The target was protein lev-9-like isoform X1 from the sponge Dysidea avara, in a sequence that may represent a single domain. The binder was an antibody Fv.

Target sequence: MPSKPPPCKPITCRPFEPIANGRIEVTGLMYASVAHFTCDPGYYITGSAVRSCDTDGEWNGIEGVCKQLCDERQNIPNAVVTIKP

Starting design: VH: DVQLQESGPSLVKPSQTLSLTCSVTGDSLSKSFPSWIRKFPGNRLEYMGFVLYEGRKLYNPSLKSRISITRDTSKNQYYLDLNSVTTEDTATYYCANIALDYWGQGTLVTVSA VL: DIVLTQSPATLSVTPGNSVSLSCRASQSLDKALHWYQQKSHESPRLLIKYASELESGIPSRFSGSGSGTDFTLSINSVETEDFGMYFCQQALSNLRTFGGGTKLEIK

Folding the sequences together gives this model.
Amino acid sequence: MPSKPPPCKPITCRPFEPIANGRIEVTGLMYASVAHFTCDPGYYITGSAVRSCDTDGEWNGIEGVCKQLCDERQNIPNAVVTIKP
Amino acid sequence: DVQLQESGPSLVKPSQTLSLTCSVTGDSLSKSFPSWIRKFPGNRLEYMGFVLYEGRKLYNPSLKSRISITRDTSKNQYYLDLNSVTTEDTATYYCANIALDYWGQGTLVTVSA
Amino acid sequence: DIVLTQSPATLSVTPGNSVSLSCRASQSLDKALHWYQQKSHESPRLLIKYASELESGIPSRFSGSGSGTDFTLSINSVETEDFGMYFCQQALSNLRTFGGGTKLEIK
């Protein structure tokens, strides 16, 4: 008698660990799910801001961290500059 | 300090289009993407869909082609259009971020002749 | 389509006692299940992520356990502000689905 084929196992990706100084929003953990990375004010994401769960069960794109923005006033040379807080 | 607030009509006639607005304050649209959820009488929750960047979206198949979710980044607003409504579309409608950890207050929409 | 079945539908409890709420999935979620509380006239509030991770600002009397298809939300020493609806939500598929809810009410 013909046997029923086994069901295909869905492709899944691992959930992310929390990201310091930011947050991660995911739509799911299956193939084609999307992860969106947002950094706290004063920080920027060094890797991909959007990553998708790919056919290999891995998130595509480049892993990053929320890195602190440089204060532009720190690059002002020895000049008399008055900046109101 | 992300806040979401739904607005729109509380009464819609059958066969019309239900149109709701979600207003986001506190952060720019680039930090959150909308999704819409509704709660029917009897406490059943239904995820309606989301829209990310252009061309990346999901709509609940139970809504077929009746649903459209759009956004206006200049106004920090997200829109839900549900066409051809019936009394079965009577529900409280919520907007939320895609992770579903920030929700608006909800708005009750009644579909009645 | 991932179906979540919550039981019981209604749970009556005297404040101070502990309760457990059940959520059963139609397929394995591994740990991709979230728990929400919804009180009357309020929006849902996220309590637990990924079966057991307590959300920031949620009292420690709430805890979650389970994996695969069977999940439990536990409330140790129920307080009067805990009465309301509790929903599980699968976070595996992009088309998120919710359980039918458990109403926690005063005995």
């Amino acid at each position: 008698m013909p046997s029923k084929p086994p069901p295909c196992k869905p492709i899944t990706c691992r959930p992310f660990e929390p990201i310091a100084n930011g947050r991660i929003e995911v739509t799911g953990l299956m193939y084609a799910s999307v992860a969106h990375f947002t950094c706290d004010p004063g920080y920027y994401i060094t890797g991909s801001a959007v990553r998708s769960c790919d056919t290999d069960g891995e998130w595509n794109g480049i892993e990053g961290v929320c890195k602190q923005l440089c204060d532009e006033r720190q690059n002002i040379p020895n000049a008399v500059v008055t900046i109101k807080p | 300090d992300v806040q979401l607030q739904e607005s729109g009509p509380s009464l819609v006639k059958p066969s019309q289009t239900l149109s709701l607005t979600c207003s986001v304050t506190g952060d720019s649209l680039s930090k959150s993407f909308p999704s819409w959820i509704r709660k029917f009488p009897g406490n059943r929750l239904e995820y309606m869909g989301f829209v990310l960047y252009e061309g990346r979206k999901l709509y609940n198949p139970s809504l077929k082609s009746r649903i459209s979710i759009t956004r206006d980044t200049s106004k920090n607003q997200y829109y839900l259009d549900l066409n051809s409504v019936t009394t079965e579309d009577t529900a409280t409608y919520y907007c939320a971020n895609i992770a579903l950890d920030y929700w608006g207050q909800g708005t009750l929409v009644t579909v009645s002749a | 389509d991932i179906v979540l079945t919550q039981s019981p539908a209604t749970l009556s409890v005297t404040p101070g006692n502990s309760v457990s709420l059940s959520c059963r999935a139609s397929q394995s979620l591994d740990k991709a299940l979230h728990w929400y509380q919804q009180k009357s006239h309020e929006s849902p509030r996220l309590l637990i992520k990924y079966a057991s991770e307590l959300e920031s600002g949620i009292p420690s009397r709430f805890s979650g356990s389970g994996s695969g298809t069977d999940f439990t939300l536990s409330i140790n020493s129920v307080e009067t502000e805990d009465f309301g609806m509790y929903f599980c939500q699968q976070a595996l598929s992009n088309l998120r689905t919710f359980g039918g809810g458990t109403k926690l009410e005063i005995k």

The site combined strand residues, among them Arg23, Glu25, Val26, Ser33, Val34 and His36, with a loop running from Thr27 to Met30. Numbering is sequential along each chain; binder residues are marked heavy or light, and unmarked residues belong to the target. All structures and outcomes here were model predictions, not experimental results. Each variant was made from the incumbent, the best design so far, and compared with it.

## Heavy Y102H + light N94F

Heavy Tyr102, in CDR-H3, rested against Arg23, while light Asn94, in CDR-L3, touched and hydrogen-bonded to Thr27 and Ser33. In the presence of both mutations, predicted binding appeared diminished.

Heavy His102 found no steady partner, and the neighbouring salt bridge from heavy Asp101 to Arg23 disappeared. Light Phe94 lay against Ala32 and Ser33, but its ring could not hydrogen-bond to the hydroxyls. Either mutation could have been responsible.

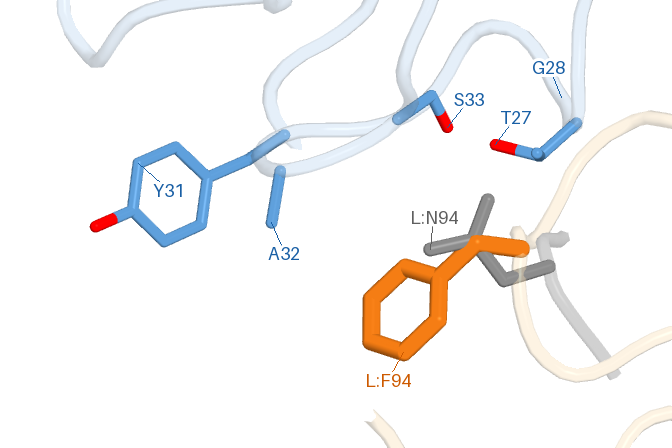
Light N94F near the target's Thr27, Ala32 and Ser33, with the old side chain gray, the new one orange and target residues blue. Only one of the repeated predictions is pictured each time, with dashes for its possible hydrogen bonds; only those that persist from model to model count as bonds in the text.

## Light N94L

This variant changed only light Asn94, the partner of Thr27 and Ser33. What was modeled was a leucine there, and it appeared to impair binding severely.

The complex could not be placed with confidence. Leucine is close to asparagine in size but nonpolar, suggesting that the two target hydroxyls needed a hydrogen-bonding partner.

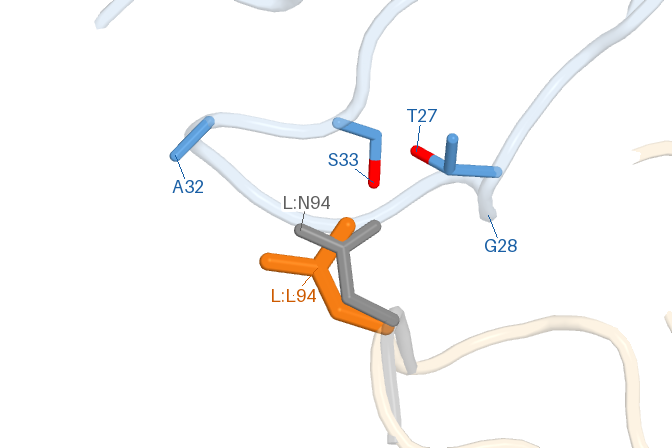
Light N94L with the target's Thr27, Gly28, Ala32 and Ser33.

## Heavy D101N + light L92E

Heavy Asp101, in CDR-H3, paired with Arg23 but also lay near the like-charged Glu25. Light Leu92, in CDR-L3, met Leu29 and Met30 through both packing and backbone hydrogen bonds. With these two mutations, affinity was predicted to fall sharply.

No reliable pose emerged. A glutamate beside two hydrophobic residues was a plausible cause, although its effect could not be separated from that of neutralizing the aspartate.

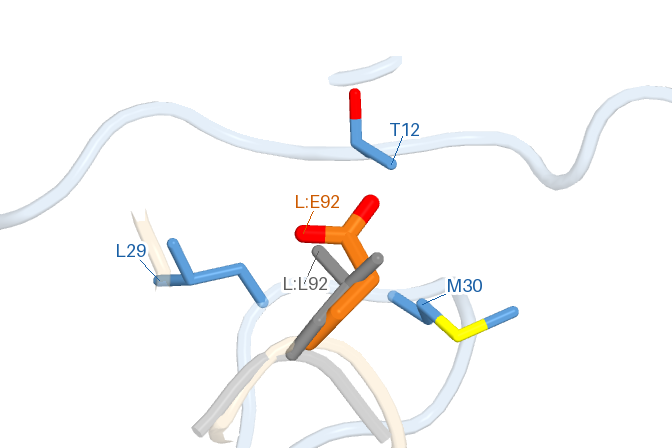
Light L92E with the target's Thr12, Leu29 and Met30.

## Heavy F33S + light S93L

Heavy Phe33, in CDR-H1, lay against His36, and light Ser93, in CDR-L3, only grazed Thr27, Gly28 and Met30. There was reason to expect that this pair made binding weaker.

Light Leu93 reached Met30, but heavy Ser33 had no lasting contact. Light Leu92 and light Arg96 also lost hydrogen bonds to the backbone of Met30 and Val26, respectively. The new hydrophobic contact apparently did not offset these losses, which could not be assigned to one mutation.

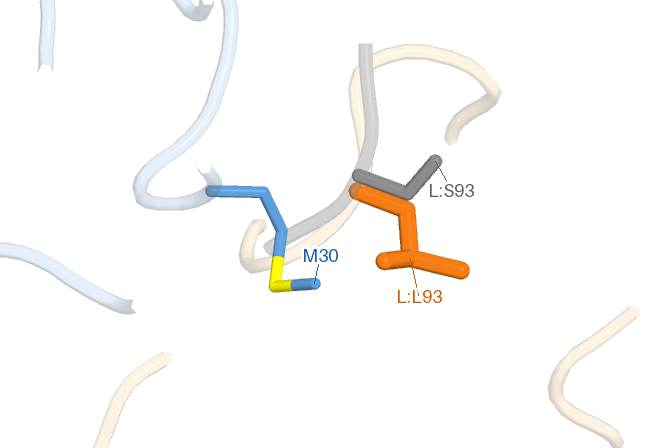
Light S93L beside the target's Met30.

## Heavy S30E

Heavy Ser30, in CDR-H1, hydrogen-bonded to His36 through its backbone. Evaluated with glutamate there, the binder was predicted to bind about as strongly as the incumbent.

Heavy Glu30 made no persistent target contact, so the original bond probably contributed little. The mutation was not kept.

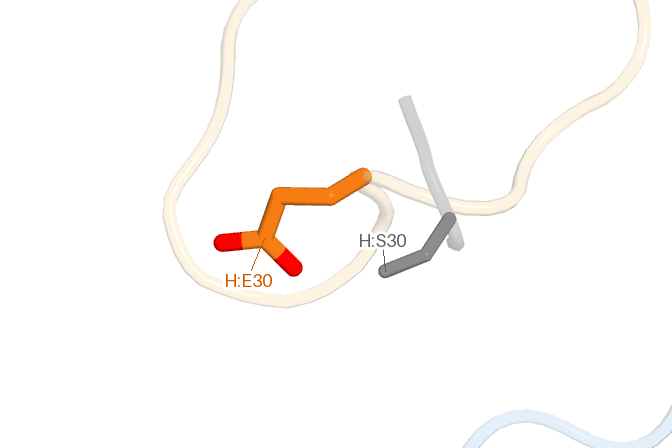
Heavy S30E, with no target residue close enough to be drawn.

## Heavy I98L

Heavy Ile98, in CDR-H3, sat against Glu25 and Thr27. In the presence of I98L, modeled binding appeared enhanced, and this variant became the incumbent.

Leucine touched the same residues. Elsewhere, the backbone of heavy Lys31 gained a hydrogen bond to His36, while light Arg96 lost its bond to Val26. Moving the side-chain branch one carbon outward may have eased the fit against the strand, though the contacts alone did not explain the gain.

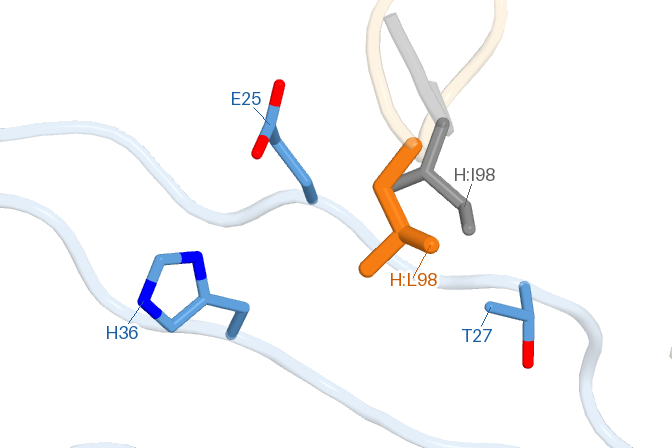
Heavy I98L with the target's Glu25, Thr27 and His36.

## Light R96Y

Light Arg96, in CDR-L3, leaned on Thr27 and hydrogen-bonded to its backbone. Tyrosine was modeled in its place and appeared to impair binding greatly.

Light Tyr96 still touched Thr27 and bonded to the backbone of Val26, Thr27 and Gly28, so the contacts did not account for the decline. A rigid, neutral ring may have been a poor substitute for a flexible side chain ending in a charged guanidinium group.

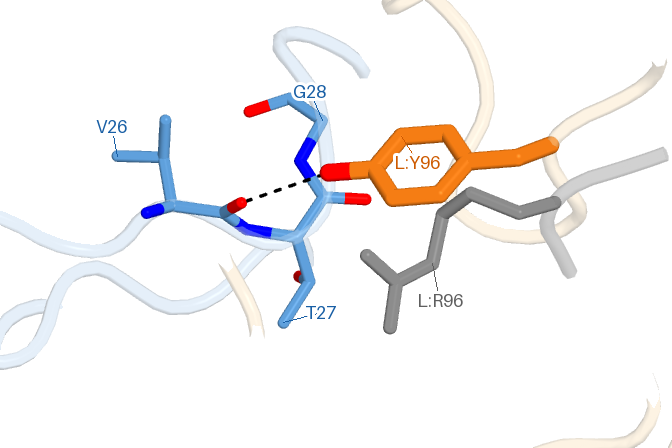
Light R96Y with the target's Val26, Thr27 and Gly28.

## Heavy F33N

Heavy Phe33 presented its ring to His36. With asparagine substituted, affinity was expected to decrease.

Heavy Asn33 hydrogen-bonded to His36, and in CDR-H2 heavy Tyr53 and heavy Arg56 gained contact with His36 and Val34, respectively. In this setting, the polar bond apparently did not repay the loss of aromatic packing.

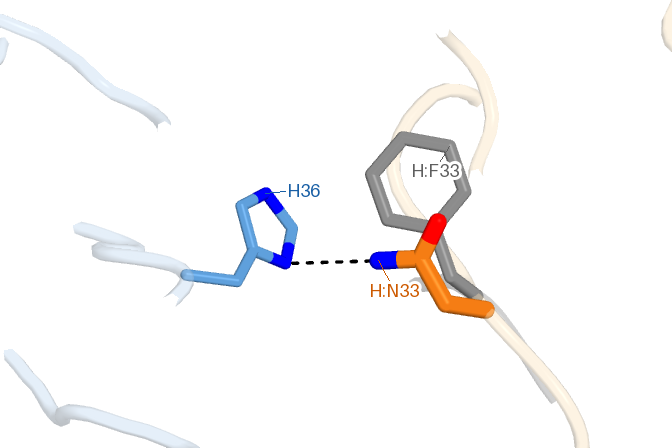
Heavy F33N beside the target's His36.

## Light R96K

Lysine preserved the positive charge of light Arg96, which touched Thr27 and bonded to its backbone. There was reason to expect that the mutation made binding weaker.

Light Lys96 kept the backbone bond but no longer packed against Thr27, and light Asn94 lost a bond to the Ala32 backbone. Charge alone seemed insufficient; arginine's reach and broad, flat tip probably mattered as well.

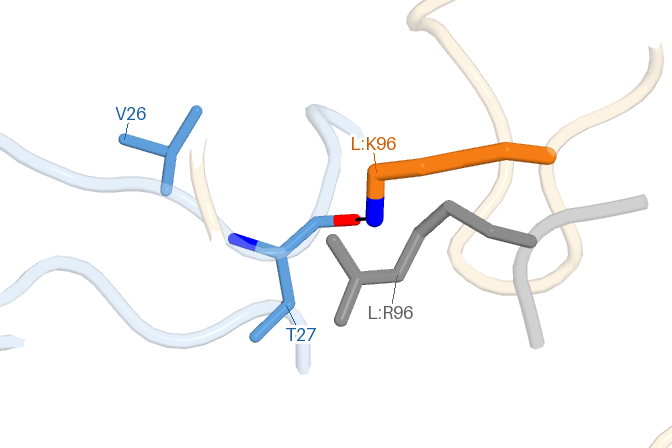
Light R96K with the target's Val26 and Thr27.

## Heavy L98F

Heavy Leu98 lay against Glu25 and Thr27. Evaluated with phenylalanine instead, the binder was predicted to bind far more weakly than the incumbent.

The ring spread across Glu25, Val26, Thr27, Val34 and His36. Since isoleucine and leucine had both fared better, this wider contact probably reflected crowding rather than a closer fit.

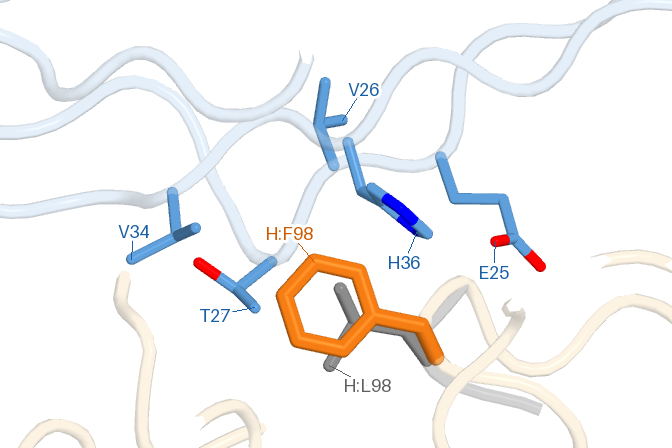
Heavy L98F among the target's Glu25, Val26, Thr27, Val34 and His36.

## Heavy F33W + heavy A99F

Heavy Phe33 touched His36, and heavy Ala99, in CDR-H3, touched Glu25. In the presence of both larger side chains, predicted binding appeared greatly diminished.

The model gave no dependable arrangement of the complex. The added bulk may have held the heavy chain off the strands, but neither mutation was tested alone.

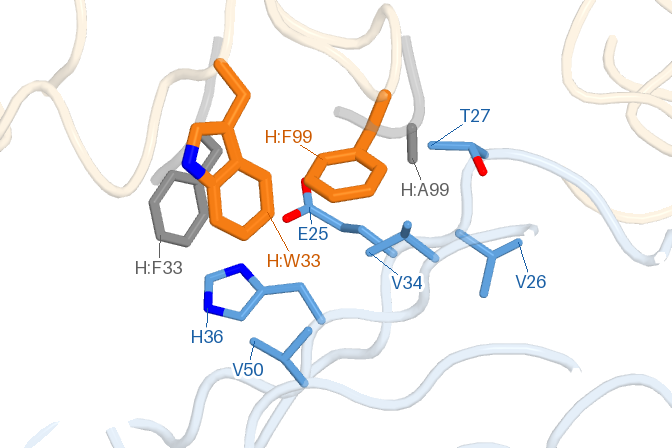
Heavy A99F and heavy F33W with target residues including Glu25, Val34 and His36.

## Light R96H

Histidine replaced light Arg96, the partner of Thr27 and its backbone. As modeled, the mutation appeared to impair binding.

Like lysine, light His96 retained the backbone bond without the packing, and light Asn94 again lost its bond to Ala32. With tyrosine, lysine and histidine all inferior, the position seemed to favor arginine's particular combination of length, charge and hydrogen-bond geometry.

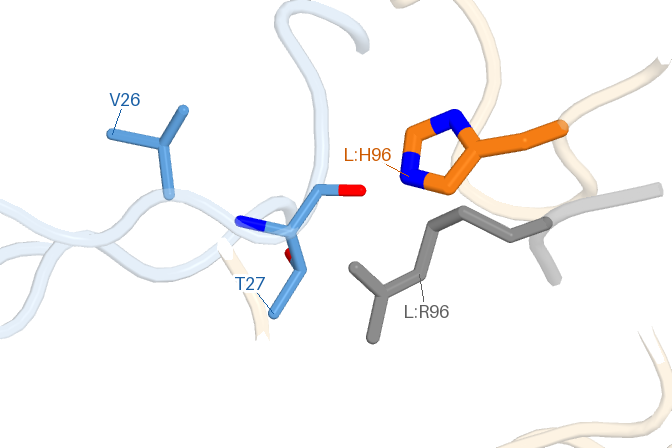
Light R96H with the target's Val26 and Thr27.

## Heavy F33N + light N94D

In the incumbent, heavy Phe33 rested on His36, and light Asn94 bonded to Thr27 and the Ala32 backbone. With the two mutations together, affinity was predicted to increase, and both were carried into a new incumbent.

Light Asp94 fitted against Thr27 and Ser33, hydrogen-bonding to both and to the Gly28 backbone. Heavy Asn33 now bridged Glu25 and His36. In CDR-H2, heavy Leu52 gained contact with Thr27 and His36, and heavy Glu54 bonded to His36, although heavy Tyr53 left Val50.

Because heavy F33N alone had been unfavorable, light N94D made the difference in this background, though it was never tested with the phenylalanine retained. A carboxylate accepts hydrogen bonds strongly from hydroxyls and backbone amides, which would also fit the poor showing of both variants with a nonpolar residue here.

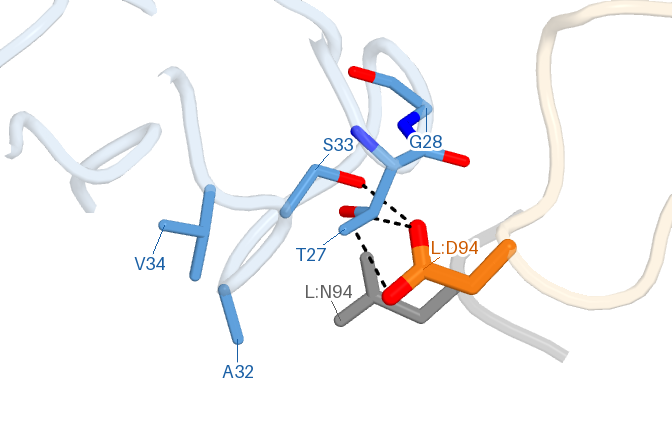
Light N94D with the target's Thr27, Gly28, Ala32, Ser33 and Val34.

## Heavy G55D

Heavy Gly55, in CDR-H2, had no steady contact with the target. There was reason to expect that aspartate made binding neither appreciably stronger nor weaker.

Heavy Asp55 also stayed clear of the target, so its charge presumably had little to act on. The incumbent was retained.

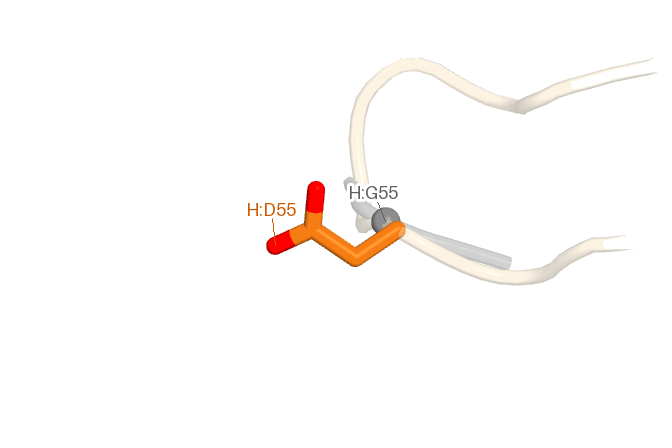
Heavy G55D, with no target residue near enough to be shown.

## Heavy D101W

Heavy Asp101 formed the salt bridge to Arg23. Evaluated with tryptophan there, the binder was predicted to bind about as strongly as the incumbent, which stayed in place.

Heavy Trp101 only brushed Ile24 and Glu25. Heavy Asn33 and heavy Leu98 lost interactions with Glu25, while heavy Tyr53 regained Val50. The salt bridge thus seemed dispensable, casting more suspicion on light L92E in the earlier pairing with heavy D101N, without proving it responsible.

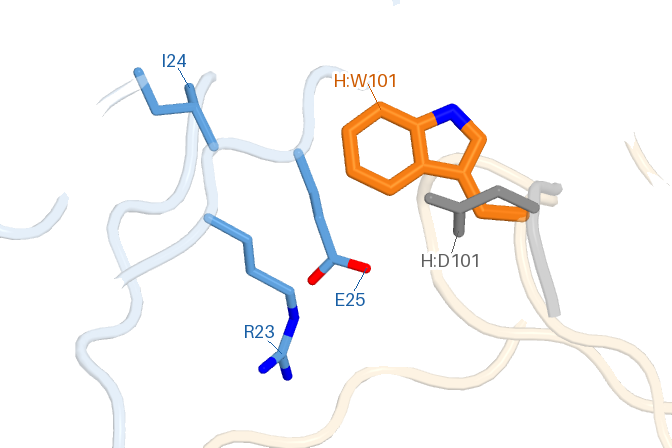
Heavy D101W with the target's Arg23, Ile24 and Glu25.

## Heavy L98N + heavy D101W

Heavy Leu98 covered Glu25, Val26 and Thr27 and bonded to Glu25 through its backbone, while heavy Asp101 paired with Arg23. In the presence of both mutations, predicted binding appeared diminished.

Heavy Trp101 settled against Glu25, but heavy Asn98 scarcely reached the strand, and the backbone of heavy Ala99 lost its bond to Glu25. As heavy D101W alone had been neutral, the likely cause was the loss of leucine's hydrophobic packing.

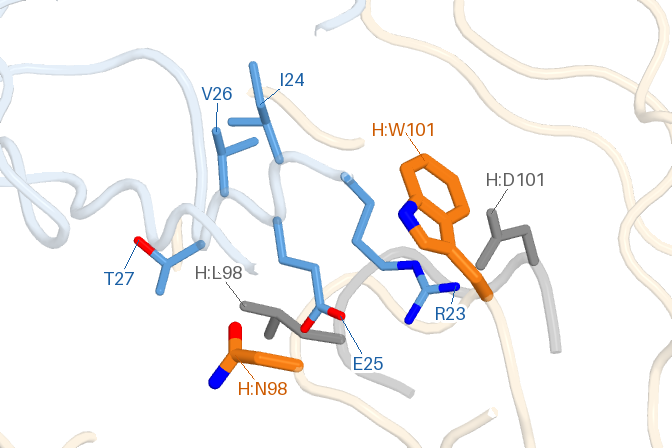
Heavy L98N and heavy D101W along the target's Arg23 to Thr27.

## What the target favored

The best design carried heavy F33N + heavy I98L + light N94D. It was predicted to bind far better than the start, with moderate confidence in the modeled interface.

Final design: VH: DVQLQESGPSLVKPSQTLSLTCSVTGDSLSKSNPSWIRKFPGNRLEYMGFVLYEGRKLYNPSLKSRISITRDTSKNQYYLDLNSVTTEDTATYYCANLALDYWGQGTLVTVSA VL: DIVLTQSPATLSVTPGNSVSLSCRASQSLDKALHWYQQKSHESPRLLIKYASELESGIPSRFSGSGSGTDFTLSINSVETEDFGMYFCQQALSDLRTFGGGTKLEIK

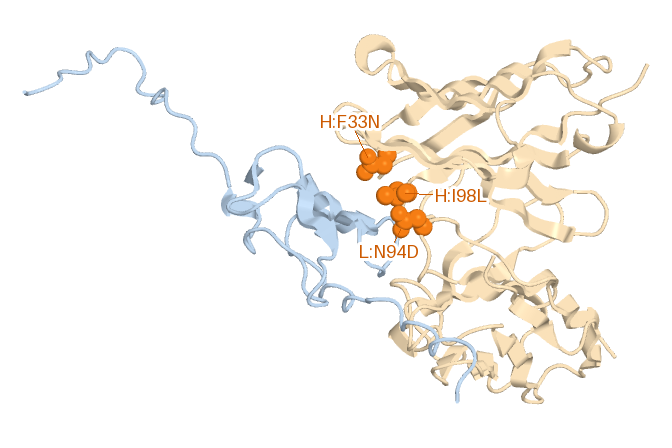
The final complex, with the target pale blue, the binder pale orange and side chains that differ from the start shown as orange spheres.

The predictions favored an interface centered on Glu25 to Gly28, Ser33 and His36. Heavy position 98 called for a medium aliphatic side chain, with leucine preferred to isoleucine. Light position 94 called for a small hydrogen-bond acceptor, best supplied by aspartate alongside heavy Asn33, which bridged Glu25 and His36 but was favorable only in that pairing. Light position 96 favored arginine against the backbone of Val26 and Thr27. Light Leu92 on Leu29 and Met30, and the small heavy Ala99 beside Glu25, seemed worth preserving, though that evidence came only from double mutations.

Heavy positions 30, 55 and 101 each tolerated a substitution without predicted gain. The predictions disfavored nonpolar residues at light 94, an aromatic or polar residue at heavy 98, and every replacement tried for light Arg96. Wider contact did not compensate for a side chain of unsuitable size or chemistry.